# Reshaping a minibinder against a DUF7053 protein

The target is a DUF7053 domain-containing protein from Pleosporomycetidae, possibly one domain of it: MLSTTATLHHVTHLPGSISFEQAVEQLHNHVMLIQLDPEYNTHEDLPSDPSAPKEKRYKITDHMNALPAGLWGTTVTFEAHMTDLDDGVLWVIKAPMGLTQRTTWRCLKTEGLSEEDKATGMKDGEWSLVEDVEIQANRLLVGTVKGKCEENWKGTHSRFLTYLRESAA

The starting binder is a 76-residue helical minibinder: SEEEEERRIERAFELIGQAVEAVRNGEDTDDLVRRIGAALLKLPEHEAIFLSVILHNLGPEFLDRVVAAIEERRRQ

Co-folded model of the target and the binder:
């Protein structure tokens, strides 16, 4: 079976009203992060692996709204394994058909970013959300997942910023 | 068995790969649509759902054609 890897890198500048501490606090809010998925339906906690006690595990159920009702059920289940970092979160999705997606979201100083990353969007504050994604799966599936990530990441980051601003108020 | 399930998954990916090439080349896909439908019915539902994401990306109507072929097969 042909398996391949794809990577993505996305940067969103945070508003000047948001401190590092506020951003990281929300990056450690696993359930809120899971709910940024517009197809989210429900989740449940899973037991931790004793060899990785800081990794919290969740079983997530999504509604797949694009699928025809009546032929199959419209829900899919997968796992999220989430580990807090000092400046963000490591977020690993384990899904059917051997799909693994490893994502880091980090709150980093905008001035420390590459010139390309600094040029992304309007600079409003001191900090940026930096997302790095690694997708590993069958070649046909990797392209689809990468395409969805590219279509959706700005919306996902926008919802995170909305939550972040509301939580700071 | 685990081996049989793996073979069914590989067959589904093989047929979908052929459909990707056929669409790219402007070739007829009626037979592939029927064969993909049959292959999806042999998989656990959660696997068929994930493969349907690929089918949706082949074009706005491709997944609809596969679903219609499955529904036709079930009526027989």
């Amino acid at each position: 079976m042909l398996s391949t890897t794809a990577t993505l890198h996305h940067v969103t500048h945070l508003p000047g009203s948001i401190s590092f501490e506020q951003a990281v606090e929300q990056l450690h809010n696993h359930v809120m992060l899971i709910q940024l998925d517009p197809e989210y339906n429900t989740h449940e906690d899973l037991p931790s692996d004793p060899s990785a006690p800081k990794e919290k595990r969740y079983k997530i159920t999504d509604h797949m709204n694009a699928l025809p009702a009546g032929l199959w059920g419209t829900t899919v289940t997968f796992e999220a394994h989430m580990t807090d970092l000092d400046d963000g979160v490591l977020w690993v999705i384990k899904a059917p058909m051997g799909l693994t997606q490893r994502t880091t979201w980090r709150c980093l100083k905008t001035e420390g970013l590459s010139e390309e990353d600094k040029a992304t969007g309007m600079k409003d504050g001191e900090w940026s959300l930096v997302e790095d994604v690694e997708i590993q799966a069958n070649r046909l599936l990797v392209g689809t997942v990468k395409g969805k990530c590219e279509e959706n990441w700005k919306g996902t980051h926008s919802r995170f910023l909305t939550y972040l601003r509301e939580s700071a108020a | 068995s685990e081996e049989e399930e793996e073979r069914r998954i590989e067959r589904a990916f093989e047929l979908i790969g052929q459909a990707v090439e056929a669409v790219r080349n402007g070739e007829d896909t009626d037979d592939l649509v029927r064969r993909i439908g049959a292959a999806l019915l042999k998989l656990p539902e959660h696997e068929a759902i994930f493969l349907s994401v690929i089918l949706h990306n082949l074009g706005p109507e491709f997944l609809d054609r596969v679903v219609a072929a499955i529904e036709e097969r079930r009526r027989q």

The site is largely hydrophobic, formed by target loops around W72 and M97, strand residues including V76 and P96, and a helix bearing L140, L141 and T144. Binder helix 3 makes most of the contacts, flanked by helices 1, 2 and 4.

All structures, and all verdicts on whether binding rises, falls or holds, come from computation rather than measurement. Each candidate is made from and compared with the template, the best design so far.

## 1. E47Q, L51W and S52M

What do E47Q, L51W and S52M do together in helix 3?

Prediction: The candidate is less likely to bind, by the model. Binder E47 and L51 originally rest against target M97, while S52 grazes target L67 and W72. No reliable pose emerges afterwards. Crowding by the larger side chains is plausible, but no single substitution can be blamed.

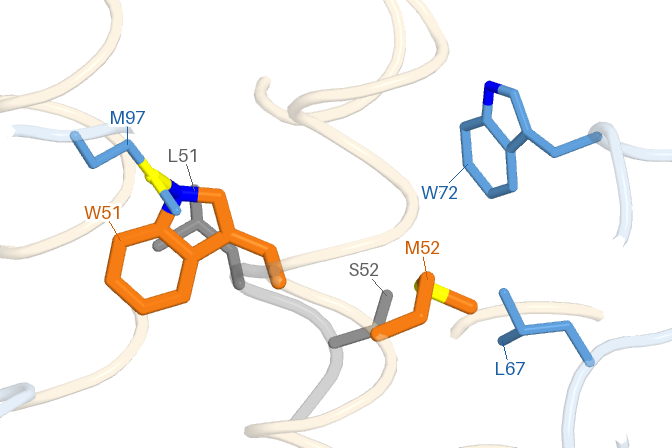
S52M and L51W near target L67, W72 and M97, with old side chains gray, new ones orange and target residues blue. The close-ups each come from a single predicted structure, whose polar contacts are dashed; a bond that most other predictions lack is treated as absent in the text.

## 2. L63N

How does polar L63N fare in helix 4?

Prediction: The modelled chance of binding is about the same. Leucine only skims target A66, L67 and P68. Asparagine settles against P68, while binder F13 loses target M1. This edge position appears not to need a hydrophobic residue.

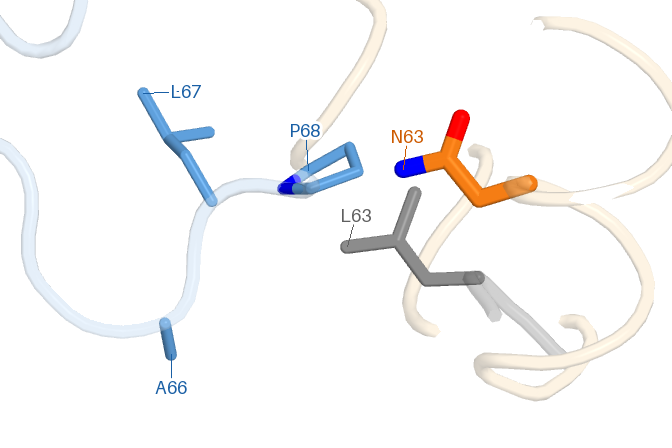
L63N beside target A66, L67 and P68.

## 3. I54L

Does I54L, a change of branching in helix 3, matter?

Prediction: The model sees little difference. Isoleucine touches target L140 and L141; leucine keeps only L140, while binder I9 gains target M1. Either aliphatic shape seems acceptable.

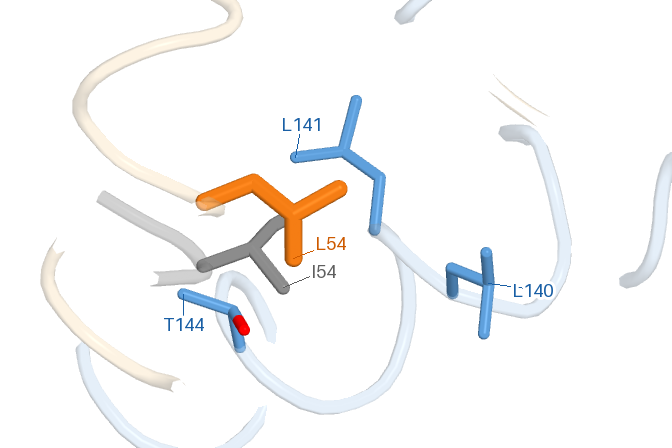
I54L with target L140, L141 and T144.

## 4. N57R

What does N57R bring to helix 3?

Prediction: Binding is about as likely as before, by the model. Asparagine hardly reaches target T144, whereas arginine lies against it and forms a salt bridge with target E151. The cost of desolvating and ordering arginine may offset that pairing.

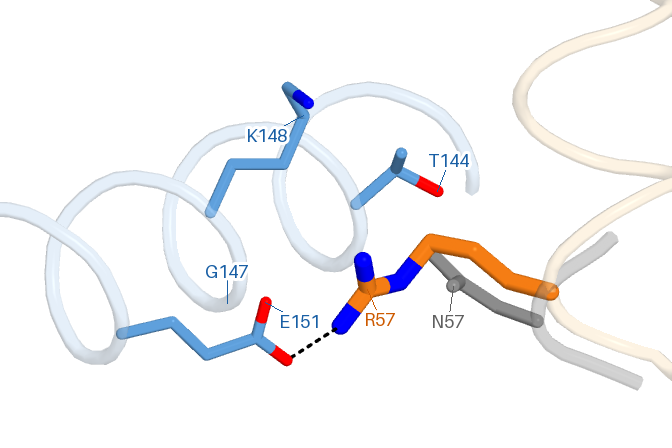
N57R among target T144, G147, K148 and E151.

## 5. N57Q

What about N57Q at the same position?

Prediction: The computed outlook is essentially unchanged. The longer amide turns a glancing contact with target T144 into packing and a hydrogen bond, while binder F13 loses target M1. An added hydrogen bond does not guarantee a gain.

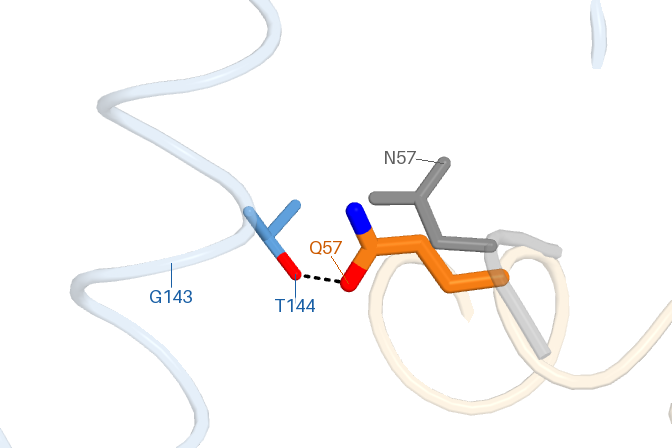
N57Q next to target G143 and T144.

## 6. E47A and N57A

What happens when E47A and N57A shorten two helix 3 side chains?

Prediction: The candidate stays level with the template in the model. Binder position 47 loosens its contact with target M97, and 57 still only brushes target T144. Binder F13 gains target L141, and F50 gains target L99. Neither original side chain looks essential.

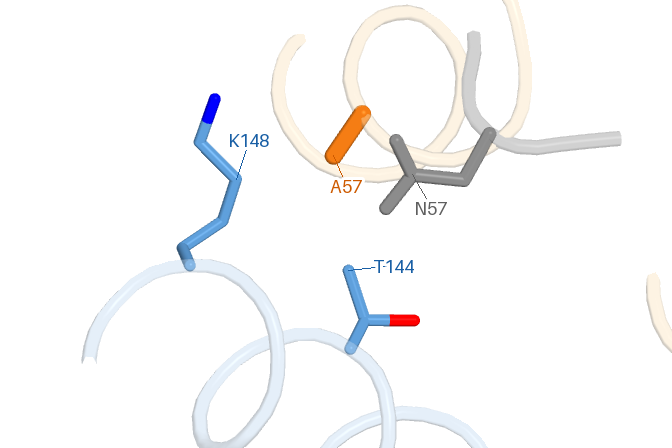
N57A near target T144 and K148.

## 7. A48Y

How does A48Y play out in helix 3?

Prediction: By the model, binding becomes less likely. Alanine sits against target W72, and tyrosine yields no dependable pose. There is probably too little room for another ring.

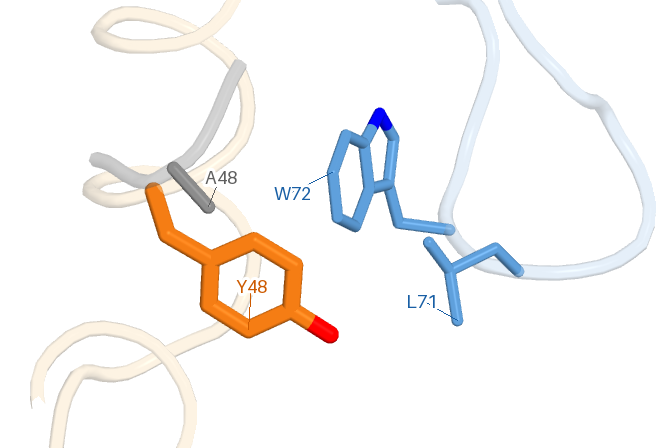
A48Y beside target L71 and W72.

## 8. H46Q and N57D

What follows from pairing H46Q with N57D in helix 3?

Prediction: This candidate is more likely to bind, by the model. Histidine leans on target P96; glutamine instead meets V76 and hydrogen-bonds to the backbone of T75 and T77, as an amide is well suited to do along a strand. Binder D57 adds a hydrogen bond to target T144. The credit cannot be divided, and both substitutions enter the template.

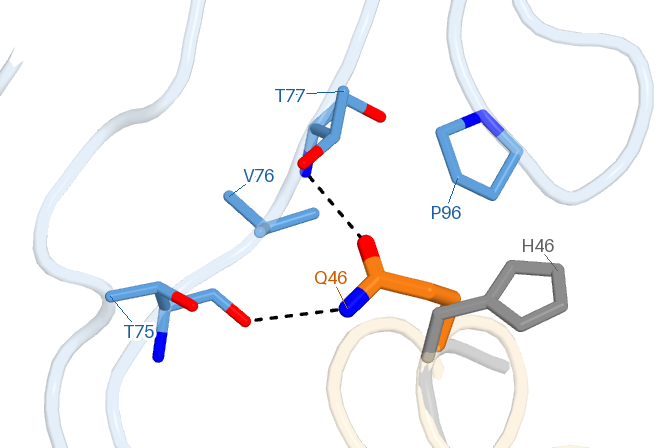
H46Q with target T75, V76, T77 and P96.

## 9. I16K and F50R

What is the effect of I16K in helix 1 with F50R in helix 3?

Prediction: The model finds binding far less likely. In the template, I16 covers target L140, and F50 nestles against target V76, A95 and P96. The candidate has no trustworthy pose. Placing charge against these nonpolar surfaces is the likely cause, though either substitution could be responsible.

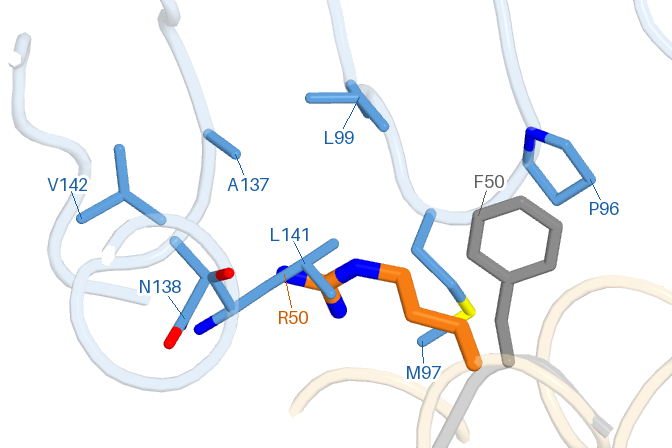
F50R, laid onto the template's pose, among target P96, M97, L99, N138 and L141.

## 10. E10M, L40Y and L51F

How do E10M, L40Y and L51F, in helices 1, 2 and 3, combine?

Prediction: Together they make binding less likely, by the model. Binder M10 keeps target M1, and Y40 keeps target W72 while adding a hydrogen bond to its backbone. However, F51 loses target M97, binder E45 loses its hydrogen bond to target G73, and I54 leaves target L140. These losses may outweigh the new bond.

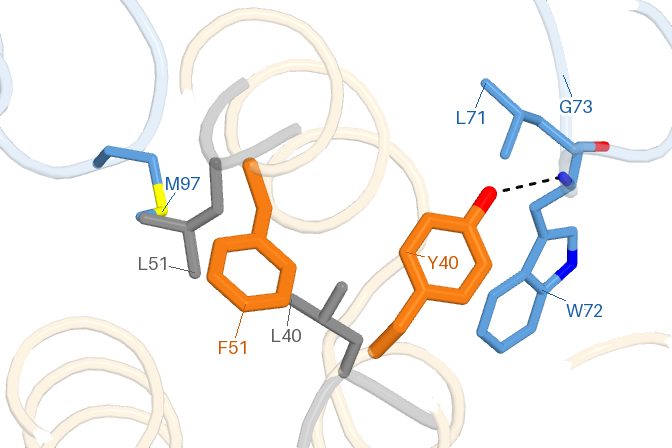
L40Y and L51F near target L71, W72, G73 and M97.

## 11. E10Q, F13N and L51V

Where do E10Q and F13N in helix 1, plus L51V in helix 3, lead?

Prediction: The computed likelihood of binding falls. Binder Q10 and V51 retain target M1 and M97 respectively. Binder F13 spans target M1, M97, N138 and L140, but asparagine reaches only N138. Losing the ring is a reasonable suspect, although it is not isolated, and D57 also loses its hydrogen bond to target T144.

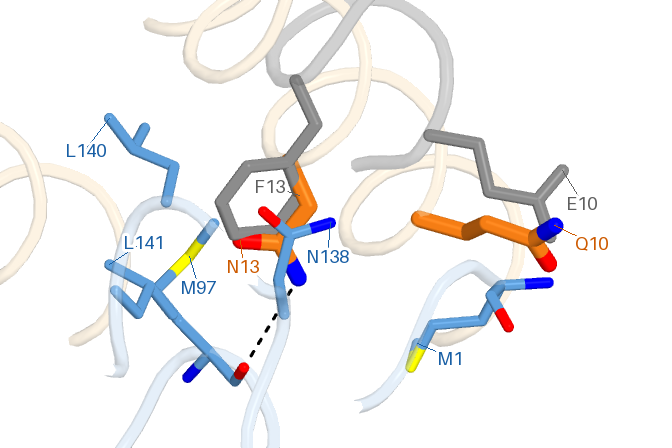
F13N and E10Q with target M1, M97, N138, L140 and L141.

## 12. F50M

What does F50M do in the middle of helix 3?

Prediction: It makes the design more likely to bind, by the model. Methionine keeps target V76 and P96, gives up A95, and reaches M97 and L141. A flexible nonpolar chain may fit this pocket better than a rigid ring. The substitution is carried forward.

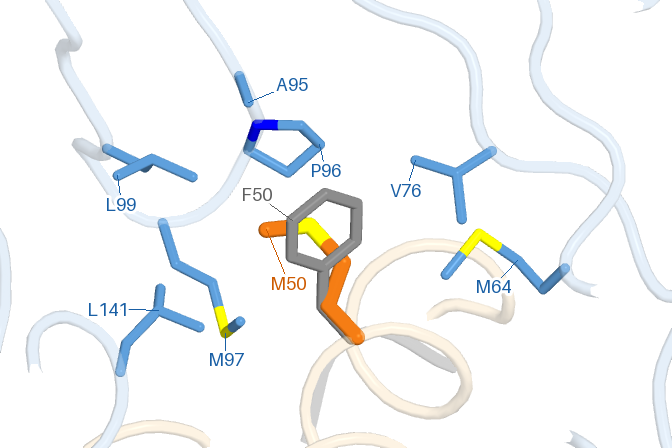
F50M amid target V76, A95, P96, M97 and L141.

## 13. I70V

Is helix 4 sensitive to I70V?

Prediction: Binding is about equally likely in the model. The shorter valine holds target L71 but lets go of W72, perhaps tolerable because other binder residues still surround that ring.

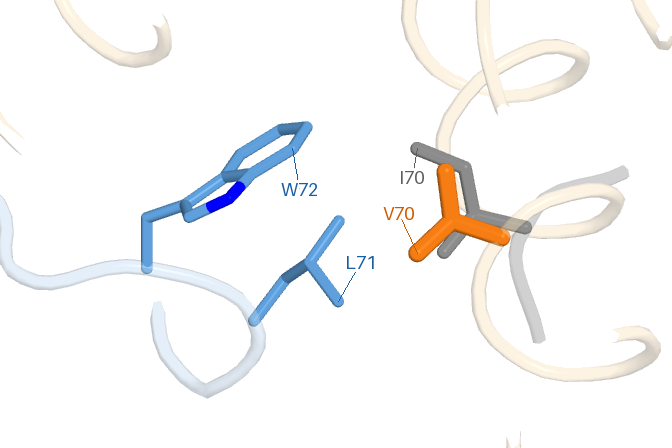
I70V beside target L71 and W72.

## 14. L63F

How does an aromatic residue, L63F, suit helix 4?

Prediction: The model rates this candidate less likely to bind. Leucine in the current template already touches target P68, and phenylalanine adds no new partner. Elsewhere, binder S52 loses target L67 and D57 loses its hydrogen bond to target T144, though other contacts form. The bulk may shift the binder, but the contacts do not settle the cause.

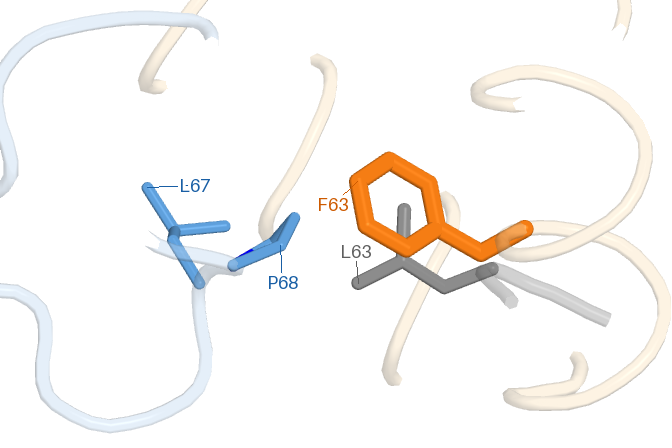
L63F next to target L67 and P68.

## 15. V20E

What comes of adding a charge to helix 1 with V20E?

Prediction: Binding becomes more likely, by the model. Valine scarcely touches target L140, whereas glutamate forms a salt bridge with target R139. The position seems to gain a complementary charge while giving up little packing. E20 joins the template.

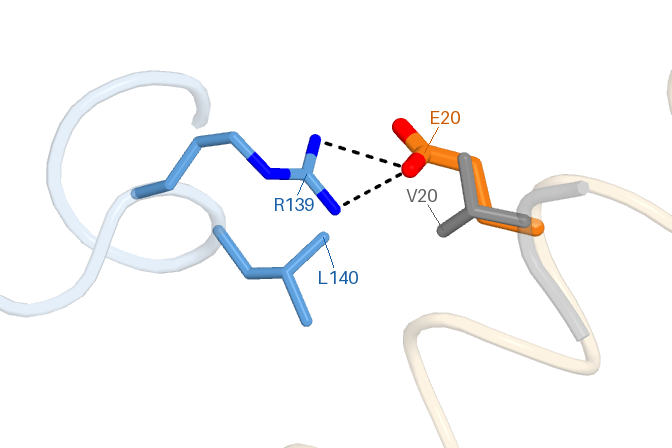
V20E with target R139 and L140.

## 16. E47M, V53A and I54V

How does helix 3 respond to E47M, V53A and I54V?

Prediction: The model considers the combination more likely to bind. Binder M47 keeps target M97 but drops P96. A53 retreats from target L67 and only grazes M64 and T144, V54 retains target L140 and L141, and I49 regains target M64. A nonpolar neighbor for M97 or a closer fit from smaller residues could explain the gain. All three substitutions are kept, without individual credit.

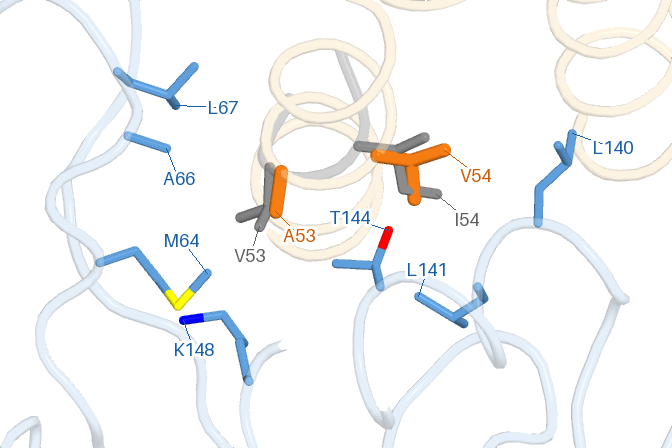
I54V and V53A near target M64, L67, L140, L141 and T144.

## 17. F13D

What does F13D do in helix 1?

Prediction: The candidate is far less likely to bind, by the model. Aspartate forms a salt bridge with target R139 and still touches L140, but abandons the ring's contacts with M1, M97, N138 and L141. As the F13N candidate hinted, a small polar residue appears unable to replace that packing.

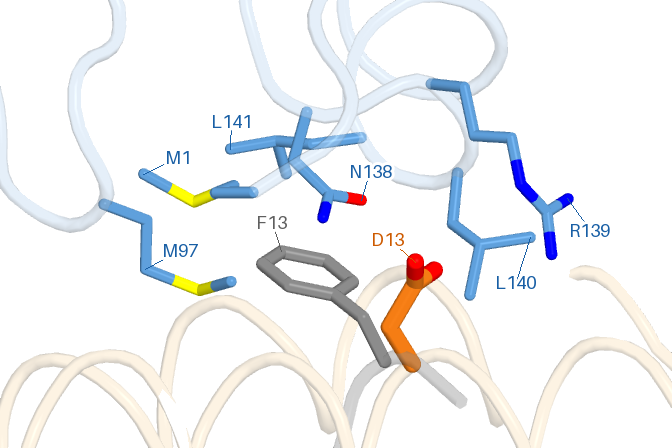
F13D among target M1, M97, N138, R139, L140 and L141.

## 18. E45I

What results from E45I in helix 3?

Prediction: Modelled binding is less likely. Isoleucine still lies against target W72 but cannot make glutamate's hydrogen bond to the G73 backbone, and binder I49 loses target M64. That polar link probably helps position the loop.

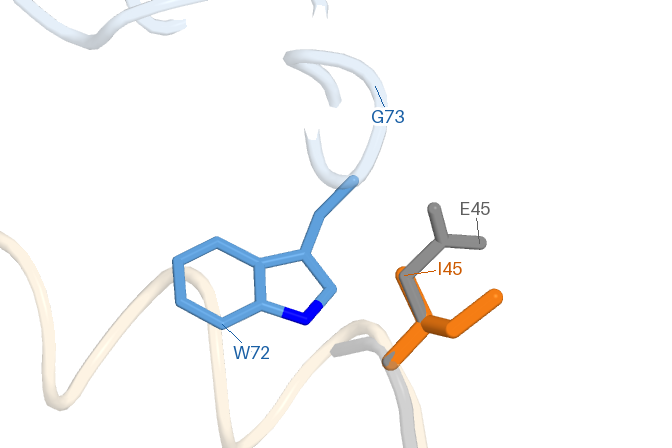
E45I beside target W72 and G73.

## What this target wants from a binder

The best design is candidate 16, carrying V20E, H46Q, E47M, F50M, V53A, I54V and N57D. By the model, it is far more likely to bind than the starting design, and its interface is predicted with confidence.

Its sequence is: SEEEEERRIERAFELIGQAEEAVRNGEDTDDLVRRIGAALLKLPEQMAIMLSAVLHDLGPEFLDRVVAAIEERRRQ

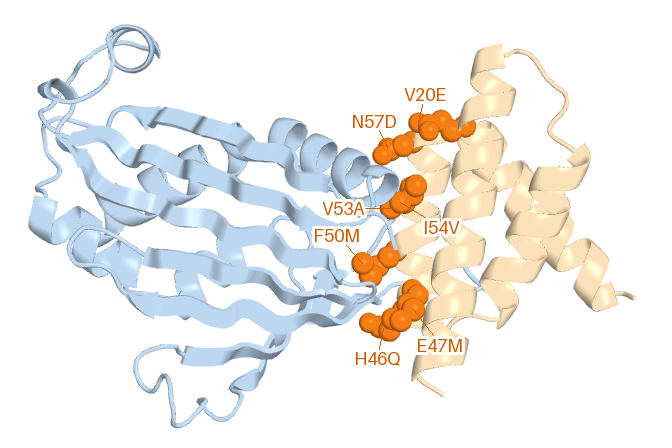
The final complex, with the target pale blue, the binder pale orange and side chains that differ from the start as orange spheres.

The predictions favor a closely fitted hydrophobic center. Binder F13 supplies a ring across target M97, L140 and L141, and flexible M50 reaches target V76, P96, M97 and L141. Nonpolar binder I16 and V54 cover target L140, while M47 and L51 meet M97. Binder L40, I49, I70 and small A48 surround target W72.

Around this center, the favored polar residues have specific partners: binder E20 with target R139, E45 with the G73 backbone, and Q46 with the T77 backbone. Binder D57 bonds to target T144, although that position tolerates varied side chains.

The predictions argue against aromatic bulk at binder positions 48 and 63, and against losing the hydrogen bond at 45. Large rings at 51 and positive charge at 16 or 50 also look risky, though they appear only in combinations. Above all, they disfavor trading broad hydrophobic packing, such as that of binder F13, for a salt bridge.